User: I have a 123-residue nanobody and its target, a peptidase propeptide and YPEB domain-containing protein from unclassified Hyphomicrobiales.

Target: MNMFPILALTAIGFVQPVAEPSMPKVEACLTAHEKREAIEERRAVQPLVALKAAGAGEKIRADLCKTEGGLVYLITTLGPNGHVSRVIVDAMSGQRMGAR

Starting design: QVQLQESGGGLVQPGGSLRLSCAASGFTISDYDVGWVRQAPGEGREWVSAIFAEDGRTYYADSVKGRFTIARDNVKNTLYLLMDSLKSDDTAVYYCARMRDIDSDDPTSRYYWGQGTQVTVSS

Backbone model:
């Protein structure tokens, strides 16, 4: 007699909510020293790569920050008519991940 | 609810000084990236200065560097813009603004600003 098929069905039967489209959650950001070290150790691309990937607009701040998925550049840009966006660029690949 | 109320604008001669104030309510000013945006008649909005919550670093547009100073008073929950050596080109409505929280999922929540305070630099 297999007495555990109910537990297996119960575990399979858990319904999770549909995940919202996600941007990585930005956690603690690195100090200037830690940022230089990460770049020197090739844990992040050069900042210019990330700034170009962020697109148009005046970049008024760029930080290197931790997320659950690794390091990202968090870039604050000014666009036309006072628009502000926060662009996230993957630190290893230099690819734009999204903006807020 | 988030509110920003500007004050301290007025008419001043070239070379004069003004101090703008922005009383914030509904949020703690030191928890957000905040700053000053100006709009001259018939023009778009232009960021002139900001102060960042995380480390208190500041931004100034090239047109105001060395003349304007941003500051915040966390006890009064108030943001200031100290404006020196004013020029006619500084004539605008000045808005206090809060940048969008990085963790917000609301795509319509870009930033908040008040109703503005008029600064007029004229001889």
């Amino acid at each position: 007699m297999n007495m555990f098929p109910i537990l297996a069905l119960t575990a399979i039967g858990f319904v999770q909510p549909v995940a919202e489209p996600s941007m990585p959650k930005v956690e603690a950001c690195l100090t200037a020293h830690e940022k230089r070290e990460a770049i020197e150790e090739r844990r992040a691309v050069q900042p210019l790569v990330a700034l170009k990937a962020a697109g148009a607009g005046e970049k008024i701040r760029a930080d290197l920050c931790k997320t659950e998925g690794g390091l990202v550049y968090l870039i604050t840009t000014l666009g036309p008519n006072g628009h502000v966006s926060r662009v996230i660029v993957d630190a290893m690949s230099g690819q734009r991940m999204g903006a807020r | 609810q988030v509110q920003l109320q500007e004050s301290g604008g007025g008419l001043v001669q070239p070379g004069g000084s003004l101090r703008l104030s922005c009383a914030a309510s509904g949020f703690t000013i030191s928890d957000y990236d905040v700053g000053w945006v100006r709009q001259a008649p018939g023009e778009g909005r232009e960021w002139v200065s900001a102060i960042f919550a995380e480390d208190g670093r500041t931004y100034y547009a090239d047109s105001v560097k060395g003349r304007f100073t941003i500051a915040r008073d966390n006890v009064k929950n108030t943001l200031y813009l100290l404006m020196d050596s004013l020029k006619s080109d500084d004539t605008a409505v000045y808005y206090c603004a809060r940048m969008r929280d990085i963790d917000s999922d609301d795509p319509t929540s870009r930033y908040y600003w008040g109703q503005g305070t008029q600064v007029t630099v004229s001889s």

How does the nanobody sit on the target?

Expert: The predictions do not settle on a placement for it. Every structure here is modelled, so read each effect on binding as a prediction, not a measurement. Each variant is compared with the reference, the best design so far, beginning with this one. Numbering runs sequentially along each chain and follows no antibody scheme.

User: How does R100Y, in the binder's CDR3, alter the interaction with the target?

Expert: Binder R100 has no assignable partner in the starting design. The predicted interaction is diminished. Tyrosine replaces a positive charge with an aromatic ring, but the variant cannot be placed reliably either, so contacts offer no explanation.

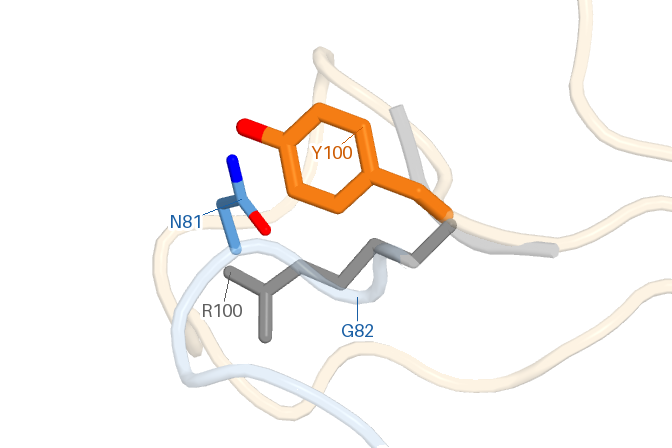
R100Y near target N81 and G82, with the old binder laid onto the new pose, the old side chain gray, the new one orange and target residues blue. Dashes in these pictures mark polar contacts in a single prediction; the text goes by what most predictions agree on, which may be fewer bonds.

User: Relative to the reference, would D33N in CDR1 be expected to raise or lower binding?

Expert: What D33 touches is unknown at this stage. The mutation most likely lowers predicted binding. Asparagine keeps the shape and drops the charge, hinting that the acid matters, though the placement stays uncertain.

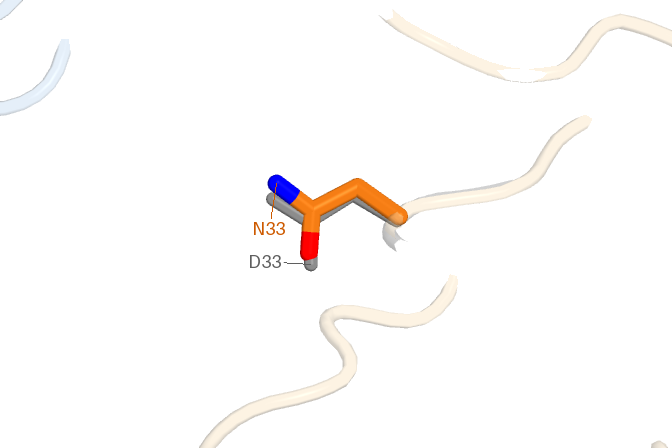
D33N, with the old binder laid onto the new pose and no target residue close enough to draw.

User: What is the impact of S104W on binding strength?

Expert: S104 is a small polar CDR3 residue with no established contacts. Computed binding strength decreases. The bulky tryptophan brings no dependable pose, leaving the cause open.

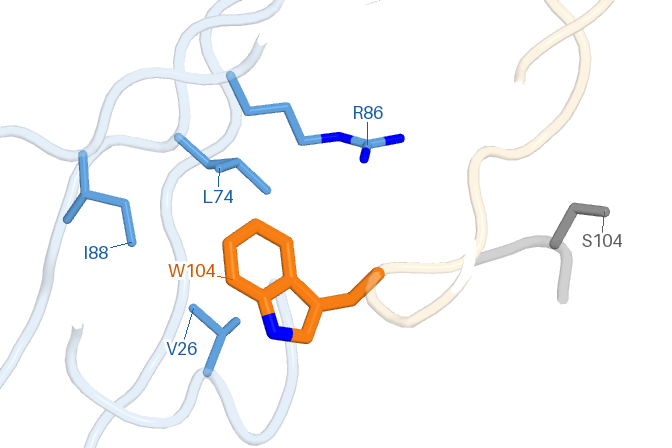
S104W with target V26, L74, R86 and I88, the old binder overlaid on the new pose.

User: Does M99Y favour binding or disfavour it?

Expert: The partners of M99, also in CDR3, are likewise unresolved. The mutation is predicted to disfavour binding. A rigid ring may fit less readily than flexible methionine, but there is no trustworthy interface to check that against.

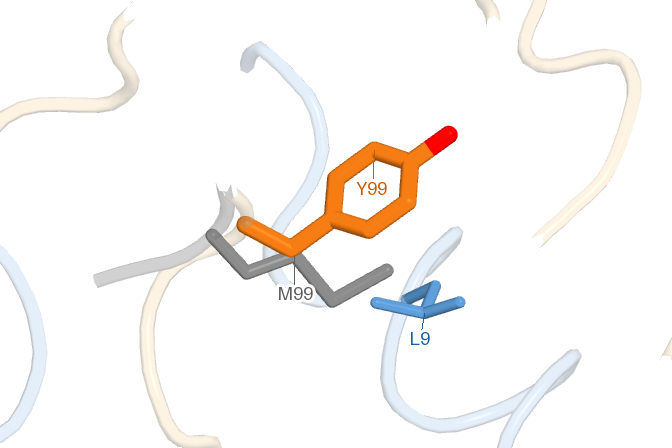
M99Y with target L9, the old binder overlaid on the new pose.

User: Is binding gained or reduced with R100D?

Expert: This reverses the charge of the same unplaced CDR3 arginine. Modelled binding is reduced. The complex remains ill-defined, so I cannot tie the loss to any contact.

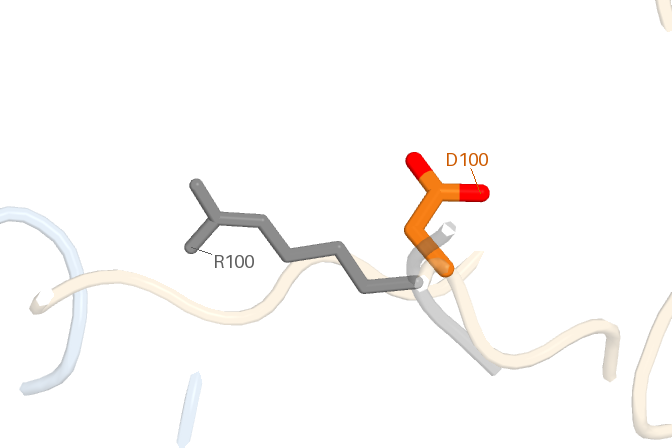
R100D, with the old binder laid onto the new pose and no target residue within drawing range.

User: A basic question: what does D55G do to affinity?

Expert: D55 is a CDR2 acid whose neighbours on the target are undetermined. Expected affinity falls. Glycine removes a charge and can loosen a loop, and without a settled pose either could be responsible. The starting design remains the reference.

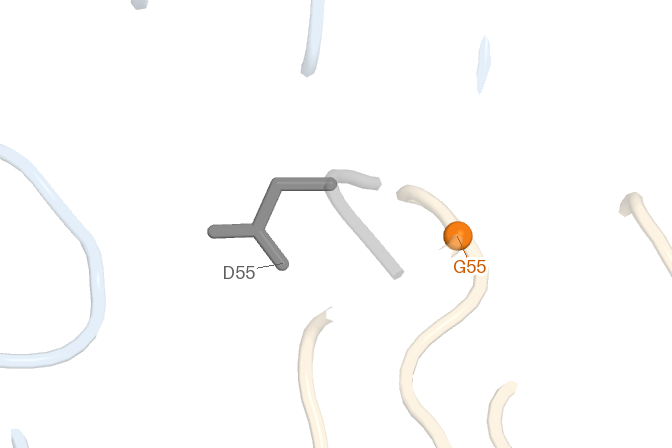
D55G, with the old binder laid onto the new pose and no target residue near enough to show.

User: How does R57E alter the interaction?

Expert: R57, in CDR2, has no identifiable contacts in the reference. The predicted interaction is greatly enhanced. The nanobody now takes a well-defined position, with E57 forming a salt bridge to target R61. The likely reason is that repulsion between two arginines gives way to attraction between opposite charges. R57E is carried forward as the new reference.

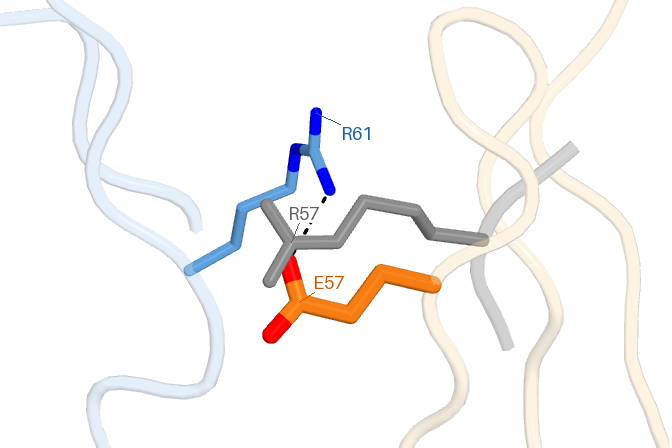
R57E beside target R61.

User: Against that reference, would D31S raise or lower binding?

Expert: D31, in CDR1, makes no consistent contact with the target. Predicted binding stays about the same. Serine finds no steady partner either, suggesting that this position lies outside the working interface. The reference keeps D31.

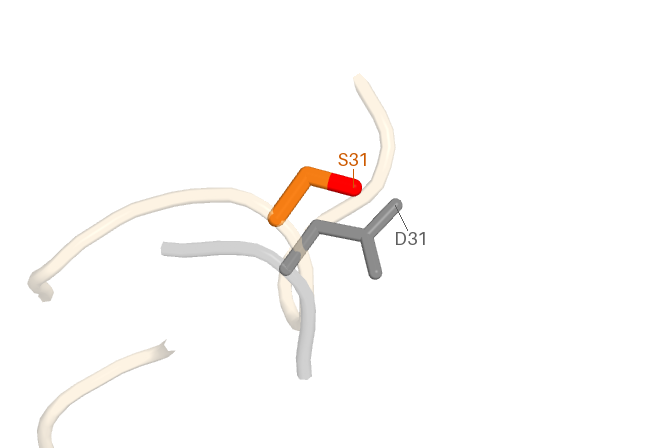
D31S, with no target residue close enough to draw.

User: Identify the impact of E54R on binding strength.

Expert: E54, in CDR2, only grazes target C29 and R61. Computed binding strength increases. R54 rests against target C29 and forms a salt bridge with target D63. It also brings a positive charge near target R61, but the new pairing and packing apparently outweigh that cost. The reference becomes E54R/R57E.

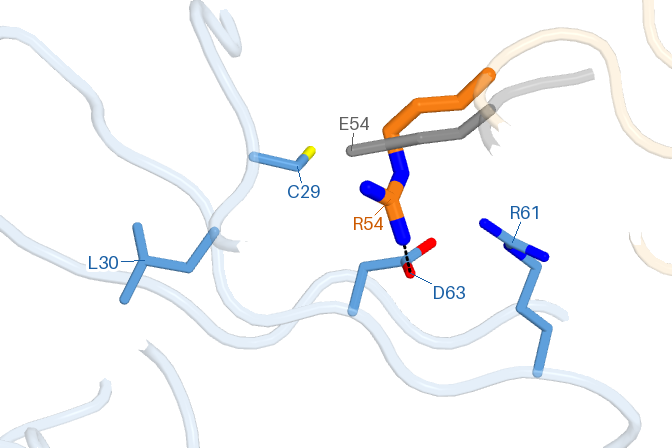
E54R among target C29, L30, R61 and D63.

User: Does R54Y favour binding or disfavour it?

Expert: R54 holds those contacts with target C29 and D63, close to R61. The predictions say tyrosine disfavours binding. Y54 still lies against C29 and hydrogen bonds to its backbone, but the D63 bridge is gone. Binder E57 also loses its bridge to target R61, and binder R100 stops packing against the target's own R100. One new hydrogen bond probably cannot repay those losses, and R54 stays.

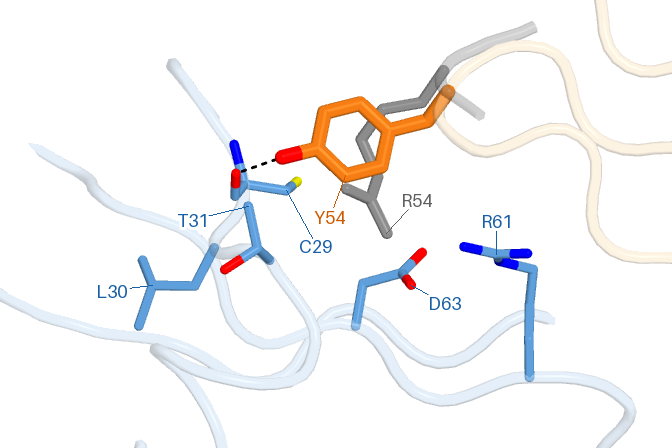
R54Y among target C29, L30, T31, R61 and D63.

User: Is binding gained or reduced with Y111M?

Expert: Y111, in CDR3, hydrogen bonds to target H83 and the backbone of target V84, and also leans on V84. Modelled binding is essentially unchanged. Methionine merely brushes target G82, so the contacts do not explain why the swap costs so little. The reference retains Y111.

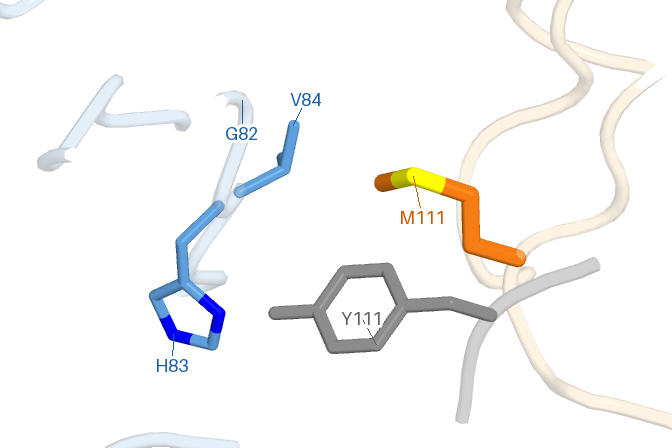
Y111M beside target G82, H83 and V84.

User: What does Y59I do to affinity for the target?

Expert: Y59, in CDR2, hydrogen bonds to target E58 and lies across target E58, I60 and L78. Predicted affinity drops sharply. With isoleucine, the nanobody no longer has a reliable placement. A shorter, branched side chain presumably cannot replace both the broad ring covering this partly hydrophobic patch and the hydroxyl that bonds to the acid. Y59 is kept.

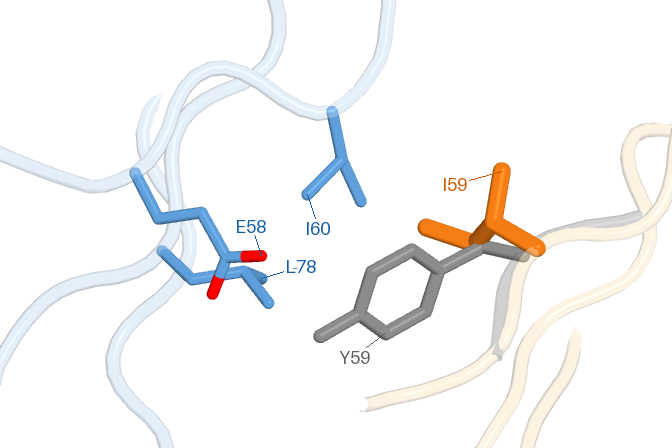
Y59I with target E58, I60 and L78, the variant laid onto the earlier design's pose.

User: How does E57R alter the interaction, now that R54 is present?

Expert: E57 forms the CDR2 salt bridge to target R61. The modelled interaction is diminished. R57 makes only glancing contact with R61, and the packing between binder R100 and target R100 is lost as well. Exchanging an attractive pair for like charges is the probable cause. The reference is still E54R/R57E.

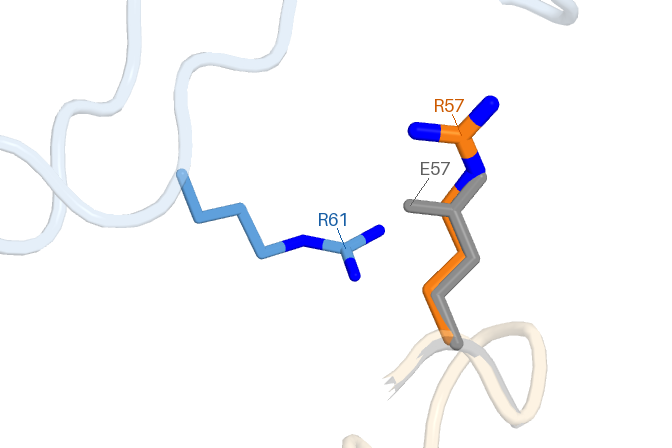
E57R beside target R61.

User: Would R100P be expected to raise or lower binding relative to the reference?

Expert: Binder R100, in CDR3, hydrogen bonds through its backbone to target R86. It also packs against target R100 and hydrogen bonds to that residue's backbone. Binding is expected to stay much the same. Proline keeps only the backbone bond to R86, which suggests that the arginine side chain adds little in this pose. The mutation is not carried forward.

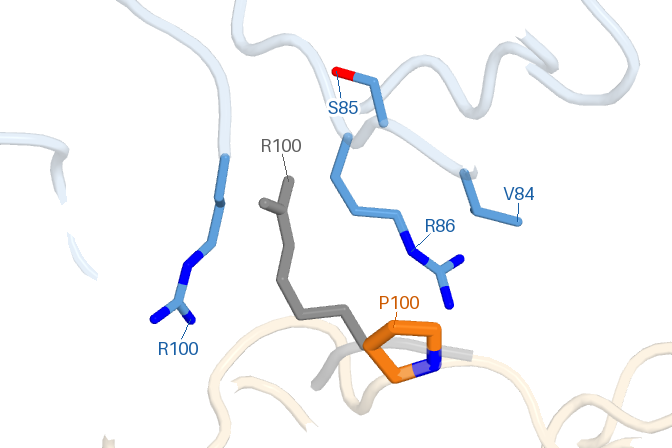
Binder R100P with target V84, S85, R86 and R100.

User: What impact does R100D have on binding strength in this background?

Expert: Binder R100 starts with the same contacts to target R86 and R100. Computed binding strength is about unaffected. D100 preserves the backbone bond to R86, while binder M99 gains packing against R86 and binder Y111 loses its hydrogen bond to target H83. Again the backbone seems to matter more than the side chain. That reading applies only to this pose, since R100D and R100Y both fare worse in the starting design, for reasons the contacts do not reveal. The reference is unchanged.

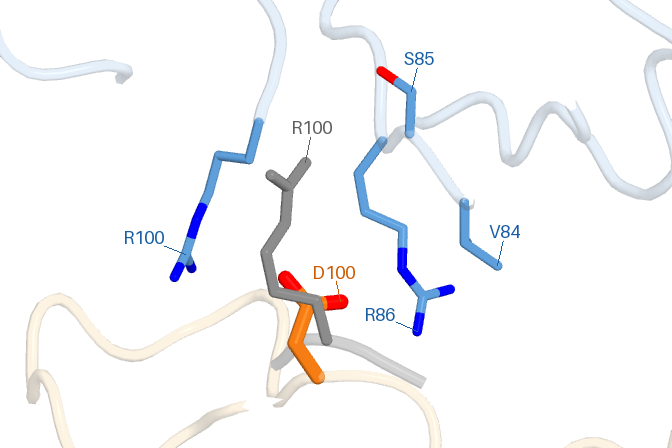
Binder R100D with target V84, S85, R86 and R100.

User: Does I102Y favour binding or disfavour it?

Expert: I102, in CDR3, sits against target L74 and R86, and its backbone hydrogen bonds to target R100. The mutation is predicted to favour binding. Y102 keeps those contacts, extends its packing to target M23, V26, I88 and R100, and hydrogen bonds to the backbone of target P24. The ring probably fills this largely hydrophobic patch more fully, while its hydroxyl finds a polar partner. I102Y joins the reference.

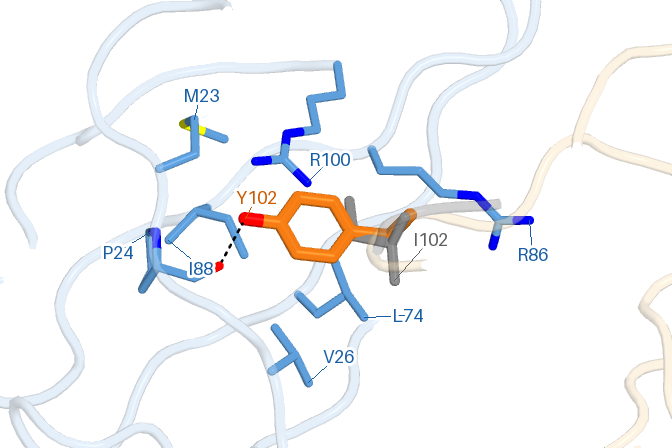
I102Y among target M23, P24, V26, L74, R86, I88 and R100.

User: With Y102 in place, is binding gained or reduced with E57R?

Expert: E57 in CDR2 still pairs with target R61 in the reference. Predicted binding is greatly reduced, and the variant has no well-defined position on the target. The added CDR3 packing apparently cannot compensate for a positive charge facing R61. The contacts do not show why the penalty is larger than without Y102. E57 stays.

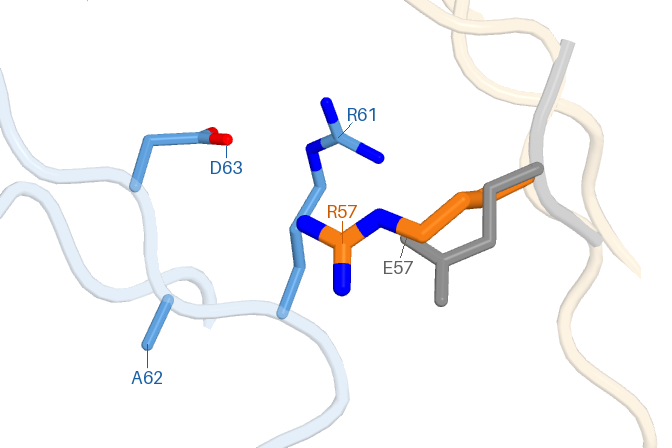
E57R with target R61, A62 and D63, the variant laid onto the earlier design's pose.

User: Which design comes out best overall?

Expert: E54R/R57E/I102Y does, with a confidently modelled interface and far better predicted binding than the starting design.

Its sequence: QVQLQESGGGLVQPGGSLRLSCAASGFTISDYDVGWVRQAPGEGREWVSAIFARDGETYYADSVKGRFTIARDNVKNTLYLLMDSLKSDDTAVYYCARMRDYDSDDPTSRYYWGQGTQVTVSS

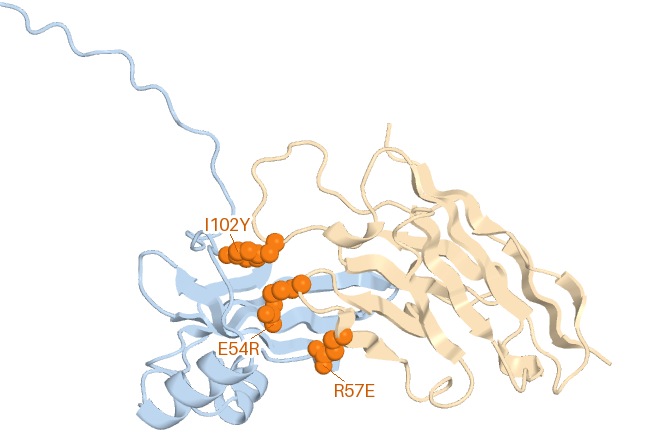
The whole final complex, with the target pale blue, the binder pale orange and the side chains changed by E54R/R57E/I102Y as orange spheres.

User: What does this target want from a binder?

Expert: The predictions favour a CDR2 whose charges match the target residue by residue: an acid at position 57 facing target R61, and an arginine at 54 reaching target D63. They also favour tyrosine over isoleucine at two binder positions. Y59 covers target I60 and L78 while bonding to E58, and Y102 spans the patch around target M23, V26, L74 and I88. Both combine broad packing with a hydrogen bond.

Around these, the final model pairs binder D33, D55 and D103 with target R86, R61 and R100, respectively. Binder F52 lies against target I60 and R61, binder W47, M99 and Y111 gather on target V84, and the backbone of framework R45 bonds to target N81 and G82. Most of these supporting contacts are not tested individually in this pose.

Once the nanobody is seated, binder positions 31, 100 and 111 tolerate the replacements tried, without gain. For predicted binding, the changes to avoid are arginine at 57 and isoleucine at 59 above all, followed by an acid or tyrosine in place of the arginine at 54.